A tyrosine on one of the target's helices offers a broad aromatic face in a site crowded with acidic side chains. The target is a DUF4253 domain-containing protein from Acinetobacter gerneri, possibly just one domain of it.

Target sequence: MKSELFKTLKLIFPELNQSTQPDDPSDFDALLIWVNATRQNIMKMDMDEPTENLDMSYPLIKNKINTDALAEKISDEIQEAYDHFQEGDHEQDLDHAYSYEDQMLQDIVFKNINEVADDLEMALFVIQAENPYWLLVPVDNEMNDQLLIVFNDIYDEEMPMIMFG

The starting design is a 91-residue minibinder: SREELLSIIESVIELAEELSDDIDPEIIERLKEIREEFKETGEVDLKEVLELIMEVLRAMRDNGDISLEIRQSFLKLIHAFFKFLRMIAEQ

A model of the two together, with the target as the first chain:
Amino acid sequence: MKSELFKTLKLIFPELNQSTQPDDPSDFDALLIWVNATRQNIMKMDMDEPTENLDMSYPLIKNKINTDALAEKISDEIQEAYDHFQEGDHEQDLDHAYSYEDQMLQDIVFKNINEVADDLEMALFVIQAENPYWLLVPVDNEMNDQLLIVFNDIYDEEMPMIMFG
Amino acid sequence: SREELLSIIESVIELAEELSDDIDPEIIERLKEIREEFKETGEVDLKEVLELIMEVLRAMRDNGDISLEIRQSFLKLIHAFFKFLRMIAEQ
């Protein structure tokens, strides 16, 4: 019996029907290679360079999004957030500052991507890992809920998927 | 580790020196003093390092001529410093 995750991904990304699917749905590296074989459908947020490679995202490029302007907007918001960092709630607690800073970076990046996604009538999904992965999927309540269910049935403990927003 | 923090401090100094006319030279001098003290003793006030890094960032913001690439390079260094903080907290 084929995995419900593979079936769901083929419905979302029809080009996957033309590629050899992996054997094991719990092998994320193989899953990522397969889903991205023809087009970059799933992106990785590099926490060291959070605005890099936006121009590799197929949905952004296909829809002619100005990814340089998006990267600049995100960079400006990150700089502004750092400017206020020592004035904020985390000034006196250096031991916890890194946790707040990680969340701050992700919130800024994904908020900005989600604003673009809303304009494109797409939903933003985030796979929660140390360097998160993200993807844009057309808004379809049943399919969006199904993707969350079938992905998290396998990955909930290590890197759960959420729908941003 | 000692080498990781030294690398971050060195990179901050290098970027601050590229902005030399726009940054209070006492900030750069203090970073260099911290670097040398850390090399010699292994001791460093991490809160002071963070404060100096943020002063360099504020000087960058106040100078509208700073390229996006330089700003992004510095934001990367700030994130590297927070990763260092995570590493020592997890020991």

Every structure and outcome here comes from a computed model of the complex, and none is measured.

The starting binder meets the target through its third and fourth helices. Its Met54, Leu57, Leu75, Ile78 and Phe82 gather around that tyrosine, the target's Tyr82, while its lysines and arginines pair with nearby acids. Each candidate is built on and compared with the best design so far, the incumbent. Residues belong to the binder unless marked as the target's.

## Positions 50 and 57

How do Leu50 to Phe and Leu57 to Glu rate as changes to binding? Beneficial, the prediction says, and this candidate becomes the incumbent.

Both sit on helix 3. Leu50 only grazes the target's Gln86 and Leu94, whereas the larger Phe rests against both and reaches the target's Phe85. Glu57 gives up leucine's packing against the target's Gln79 and Tyr82 and brings a negative charge near the target's Asp83. The ring plausibly outweighs that cost, though the changes are not tested apart.

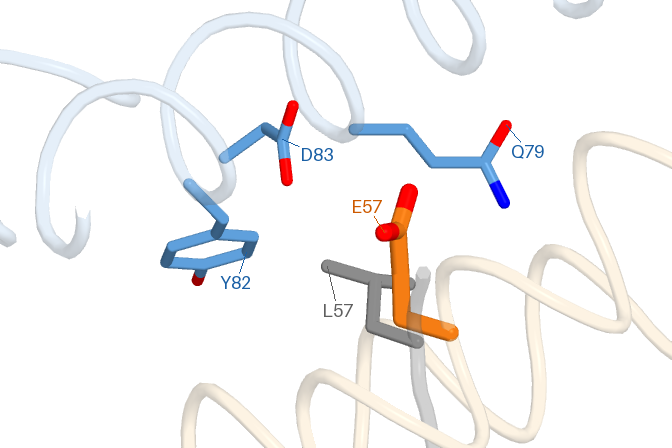
Leu57 to Glu, with the old side chain in gray, the new in orange, and the target's Gln79, Tyr82 and Asp83 in blue. Throughout, dashed lines are the polar contacts of just the one model drawn; the text counts only contacts that most of the models share.

## Positions 71 and 75

Does binding get worse or better with Arg71 to Asp and Leu75 to Ile? Better, as modelled, and both changes carry forward.

On helix 4, the branched Ile75 keeps leucine's contacts with the target's Ser75, Ile78 and Gln79, and trades the target's Tyr82 for its Pro50. Position 71 loses a salt bridge to the target's Asp76 and now faces it with a like charge, but gains a backbone hydrogen bond with the target's Gln79. Nearby, Gln72 gains a hydrogen bond to the backbone of the target's Thr51, so the helix may sit more snugly.

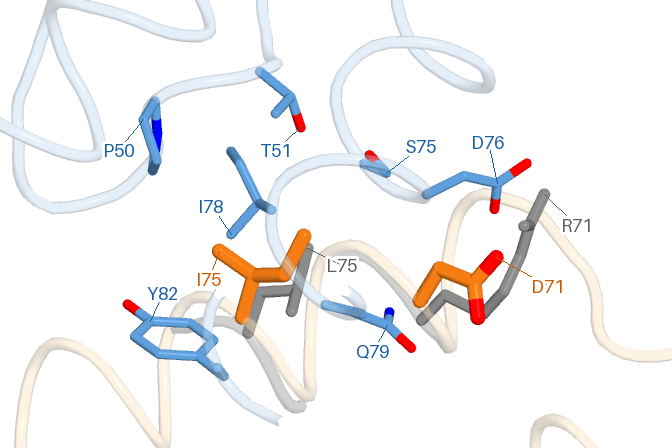
Leu75 to Ile and Arg71 to Asp beside the target's Pro50, Asp76, Ile78 and Gln79.

## Positions 57 and 61

Would Glu57 to Leu with Arg61 to Lys make binding weaker or stronger? Probably neither; the prediction is roughly equal, and the incumbent stays.

Leu57 still touches the target's Gln79 and removes the like charge near the target's Asp83. Lys61 loses arginine's salt bridge to that aspartate and hydrogen-bonds to the glutamine instead. The gain and loss may cancel, or both may be small.

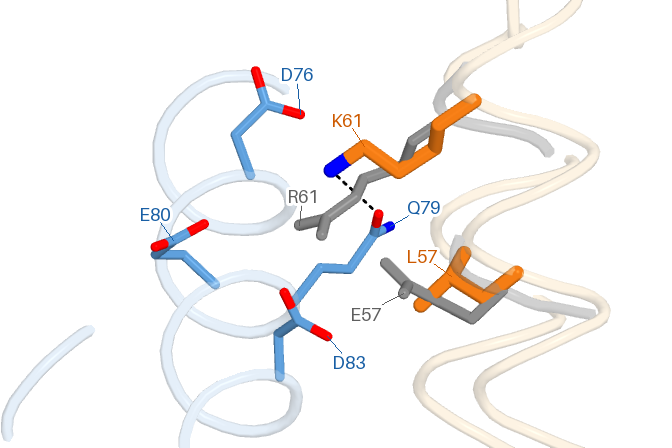
Arg61 to Lys and Glu57 to Leu near the target's Gln79 and Asp83.

## Positions 82 and 83

Are Phe82 to Tyr and Lys83 to Tyr together affinity-enhancing, reducing or neutral? Sharply reducing, by prediction, so neither is kept.

In the incumbent, Phe82 on helix 4 nestles among the target's Tyr82, Phe85, Leu94, Ala97, Tyr98 and Glu101, and Lys83 pairs with the target's Asp48. The candidate cannot be placed reliably on the target. A hydroxyl may fit poorly in that enclosed spot, and tyrosine cannot replace the salt bridge.

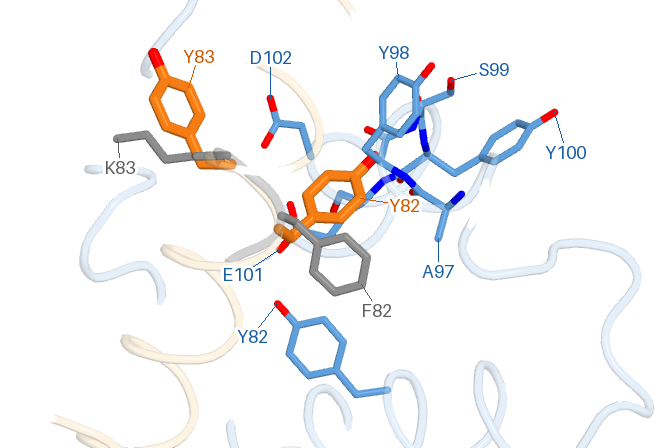
Phe82 to Tyr and Lys83 to Tyr, laid onto the earlier design's pose, with the target's Tyr82, Tyr98 and Glu101.

## Positions 68, 76 and 86

Are Leu68 to Ser, Lys76 to Ile and Arg86 to Lys harmful or helpful to the complex? Very harmful in the model, and the incumbent stands.

Leu68 lies against the target's Asp68, Ala71 and Glu72, while the small serine makes no lasting contact. Ile76 still touches the target's Glu49 but cannot form salt bridges with it or the target's Glu52. Lys86 stays on the target's Tyr98 but lacks the bridge to its Asp102. These losses along helix 4 probably add up.

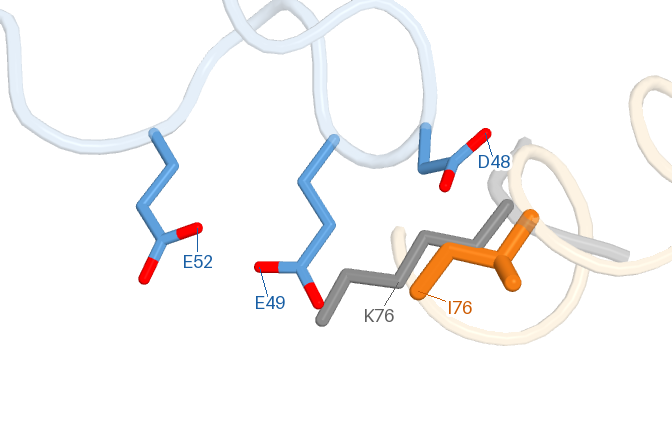
Lys76 to Ile beside the target's Asp48, Glu49 and Glu52.

## Positions 51, 61 and 76

With Glu51 to Ile, Arg61 to Leu and Lys76 to Leu, would the binder hold on more firmly? No, it is predicted to hold far less firmly, and the changes are dropped.

No dependable arrangement of the complex emerges. Glu51 hardly reaches the target, but Arg61 pairs with the target's Asp83, and Lys76 with its Glu49 and Glu52. Hydrophobic replacements would leave these acids without their partners, a likely source of the damage.

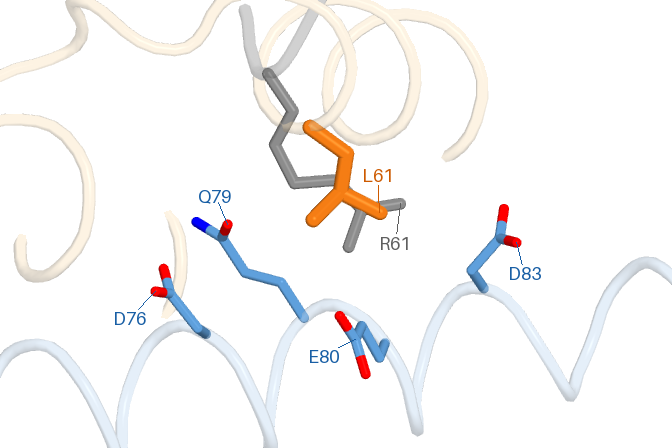
Arg61 to Leu near the target's Gln79 and Asp83.

## Positions 82 and 89

How do Phe82 to Arg and Ala89 to Asn rate? Severely harmful to predicted binding, so the incumbent remains.

The model finds no convincing placement for this candidate. Arginine would put a charge in the largely hydrophobic pocket that Phe82 fills, and asparagine a polar group where Ala89 meets the target's Tyr98. Either could be responsible.

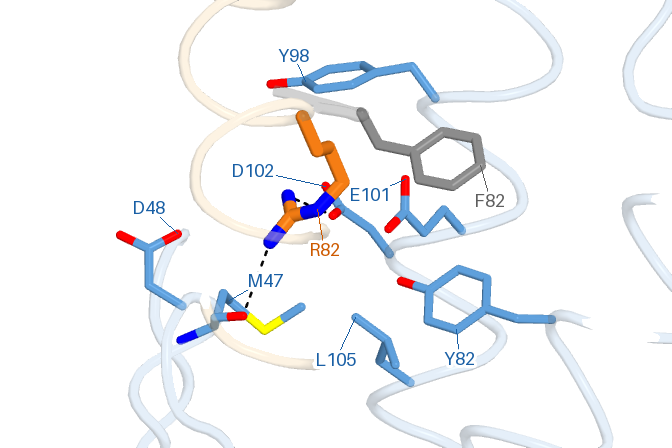
Phe82 to Arg among the target's Tyr82, Tyr98, Glu101 and Asp102.

## Positions 50 and 72

Is binding worse or better after Phe50 to Asn and Gln72 to Glu? It is expected to be worse, and neither change stays.

Asn50 keeps contact with the target's Leu94 but loses its Phe85 and Gln86. Glu72 still hydrogen-bonds to the target's Thr51, though no longer to the backbone, and sets a negative charge beside the target's Glu52. Glutamate lacks glutamine's hydrogen-bond donor, which may explain the missing bond.

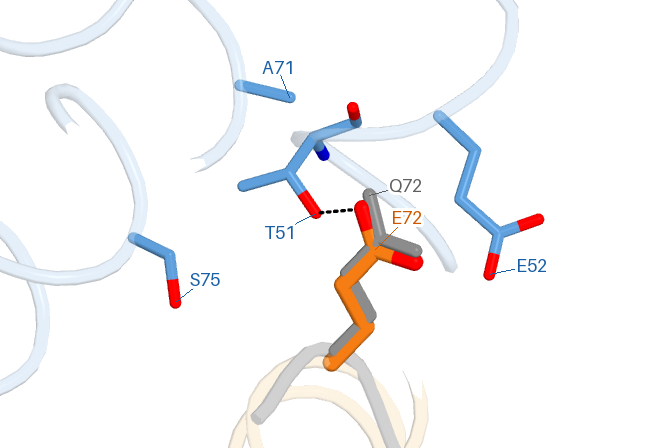
Gln72 to Glu beside the target's Thr51 and Glu52.

## Positions 46 and 86

Would a candidate with Leu46 to Met and Arg86 to Phe bind more weakly or more strongly? More weakly, as computed, so it is set aside.

Position 46 on helix 3 only brushes the target's Leu94 with either side chain. Phe86 keeps the packing against the target's Tyr98 but cannot pair with its Asp102, which makes the lost charge the likelier cause.

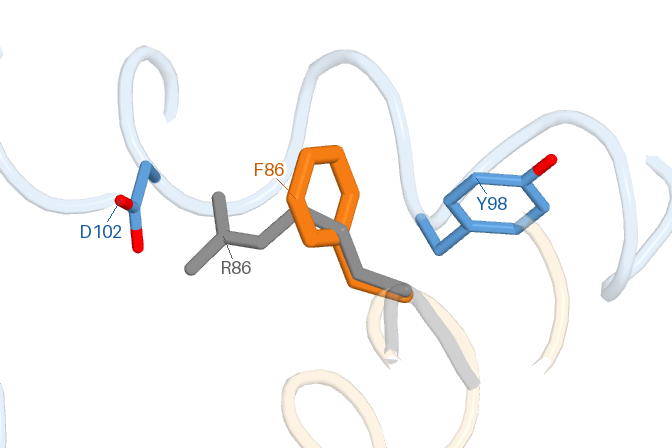
Arg86 to Phe with the target's Tyr98 and Asp102.

## Positions 51, 55 and 61

Do Glu51 to Asn, Glu55 to Asp and Arg61 to Lys enhance affinity, reduce it or leave it alone? They enhance predicted affinity, and the candidate becomes the incumbent.

Position 51 stays at the fringe, position 55 has no stable contact before or after, and Lys61 loses the salt bridge to the target's Asp83. Elsewhere on helix 3, Glu57 now meets the target's Tyr82 and Met60 its Gln79, while Lys47, Phe50 and Met54 lose some packing. The contacts do not clearly explain the gain.

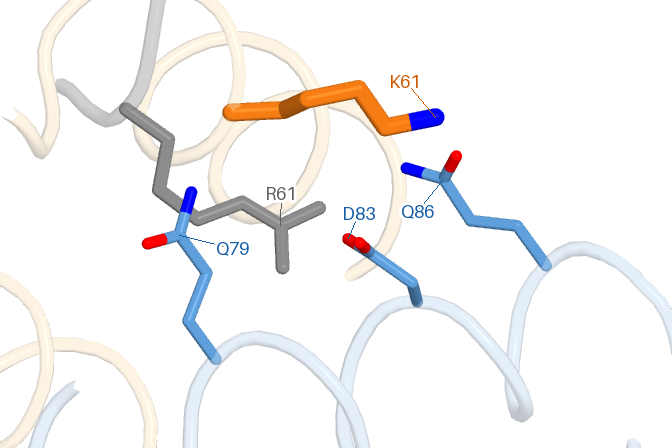
Arg61 to Lys, with the old binder laid onto the new pose, near the target's Gln79, Asp83 and Gln86.

## Positions 61 and 76

Do Lys61 to Asn and Lys76 to Asp harm or help the complex? They harm the modelled complex badly and are not kept.

The binder's position becomes uncertain. Lys61 has little contact to lose, but Lys76 lies along the target's Glu49 and pairs with its Glu52. An aspartate there would probably be repelled by this acidic loop.

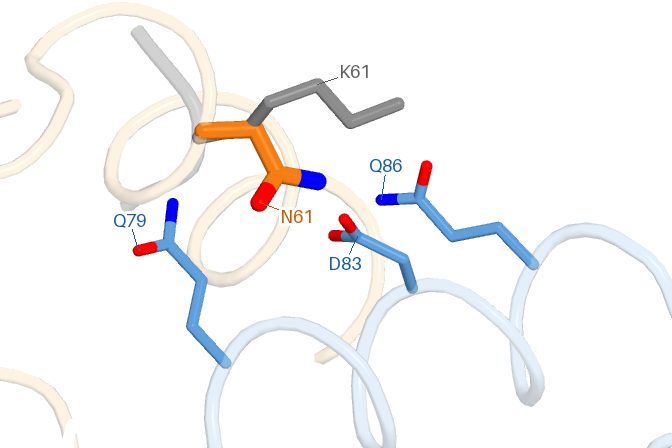
Lys61 to Asn, laid onto the earlier design's pose, near the target's Gln79, Asp83 and Gln86.

## Positions 61 and 71

Given Lys61 to Arg and Asp71 to Arg, would the binder grip more firmly? No, its predicted grip is about the same, and the incumbent is unchanged.

Arg61 regains the salt bridge to the target's Asp83, and Arg71 replaces a like-charge pairing with bridges to the target's Glu72 and Asp76. However, Glu57 and Met60 lose their packing. That may offset the gain, or the bridges may be worth little, since water competes for surface charges.

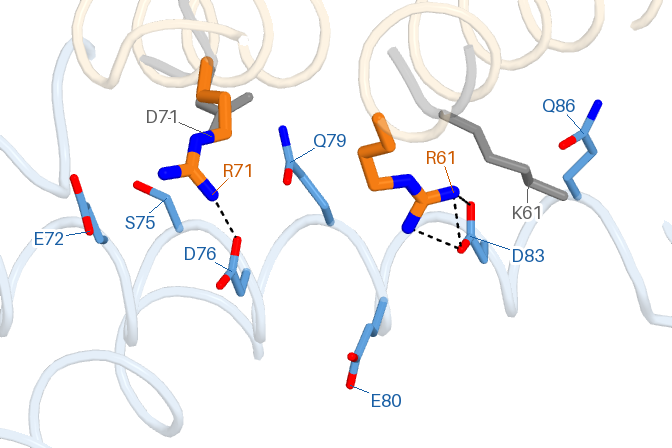
Asp71 to Arg and Lys61 to Arg with the target's Glu72, Asp76 and Asp83.

## Positions 75 and 79

How does Ile75 to Thr with His79 to Arg rate for binding? Very harmful, by prediction, and both changes are discarded.

Thr75 keeps contact with the target's Pro50 and hydrogen-bonds to its Gln79, but loses its Ser75 and Ile78. His79 on helix 4 fits against the target's Met47, Glu101 and Leu105, hydrogen-bonding to the methionine's backbone and the glutamate. Arg79 retains most of this and adds salt bridges to the target's Asp48, Glu101 and Asp102. Lost hydrophobic packing, or the cost of confining a long charged side chain, may outweigh them.

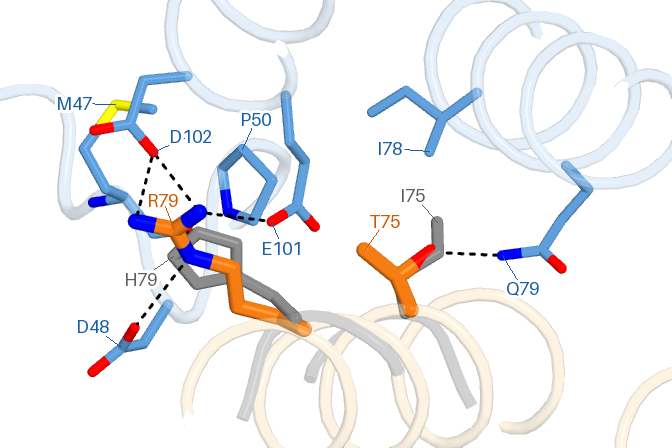
His79 to Arg and Ile75 to Thr among the target's Met47, Pro50, Ile78 and Glu101.

## Positions 58, 72 and 83

Does binding get worse or better with Arg58 to His, Gln72 to Asn and Lys83 to His? Far worse in the model, so the incumbent holds.

Position 58, previously marginal, gains a hydrogen bond to the target's Asp83. The shorter Asn72 bonds to the target's Thr51 and Glu52 but misses the threonine's backbone, and His83 loses the bridge to the target's Asp48. A looser hold on this loop is a plausible cause.

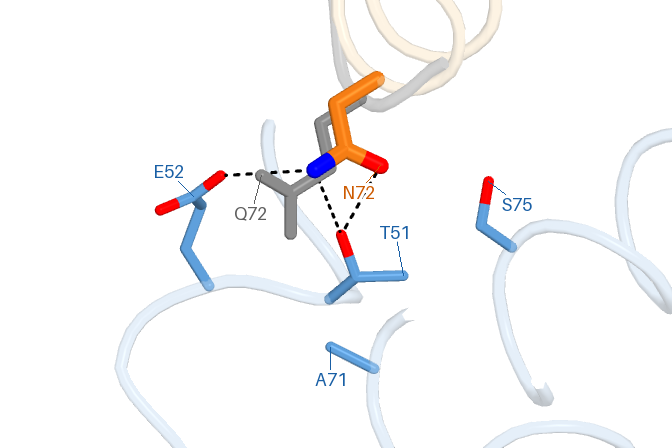
Gln72 to Asn beside the target's Thr51 and Glu52.

## Positions 50 and 57 again

Would Phe50 to Thr and Glu57 to Tyr make binding weaker or stronger? Much weaker, as predicted, and neither carries forward.

Phe50 rests on the target's Glu91 and Leu94, whereas the small threonine scarcely reaches the surface. Position 57 moves from the target's Tyr82 to its Gln79, with which Met60 loses contact. Both the missing ring at 50 and the added bulk at 57 may contribute.

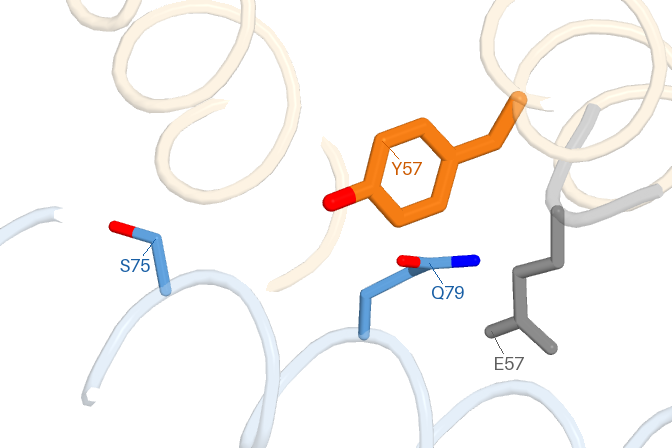
Glu57 to Tyr, with the old binder laid onto the new pose, near the target's Ser75 and Gln79.

## Positions 60 and 68

Are Met60 to Gln and Leu68 to Tyr affinity-enhancing, reducing or neutral? Strongly reducing, as computed, so the incumbent stays.

Gln60 still touches the target's Gln79 but loses the backbone hydrogen bond with it. Tyr68 keeps the target's Ala71 and Glu72 but loses its Asp68. Gln72 also loses its bond to the backbone of the target's Thr51, suggesting that the start of helix 4 sits differently.

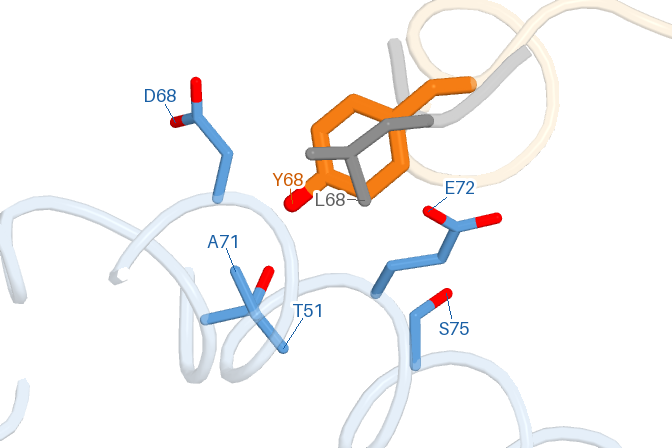
Leu68 to Tyr near the target's Asp68, Ala71 and Glu72.

## The resulting design

Which design comes out best? It is the one carrying Leu50 to Phe, Glu51 to Asn, Glu55 to Asp, Leu57 to Glu, Arg61 to Lys, Arg71 to Asp and Leu75 to Ile. Its interface is modelled with confidence, and its predicted binding is far better than the starting design's.

Final sequence: SREELLSIIESVIELAEELSDDIDPEIIERLKEIREEFKETGEVDLKEVFNLIMDVERAMKDNGDISLEIDQSFIKLIHAFFKFLRMIAEQ

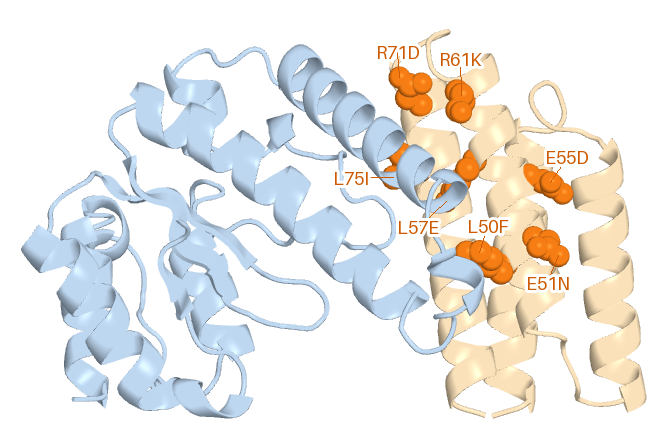
The whole final complex, with the target in pale blue, the binder in pale orange and the side chains that differ from the start as orange spheres.

## What the target wants

What do the predictions favor? They favor a helix 4 that carries the interface, with Phe82 in the target's aromatic pocket, His79 bonded to the target's Met47 and Glu101, and aliphatic side chains at 68 and 75. Facing the target's acidic loop, they favor a glutamine at 72 that reaches the backbone and lysines at 76 and 83. They also favor Arg86 against the target's Tyr98 and, on helix 3, a phenylalanine at 50 against the target's Leu94. Every candidate combines changes, so each preference is an inference.

The predictions disfavor small polar residues at 50, 68 or 75, tyrosine at 68, a hydroxyl or charge at 82, and loss of the positive charge at 76 or 83. Positions 57, 61 and 71 tolerate some exchange, and extra salt bridges at 61 and 71 bring no net predicted gain. Acidic as this target is, positive charge appears to help only in particular places, alongside close packing.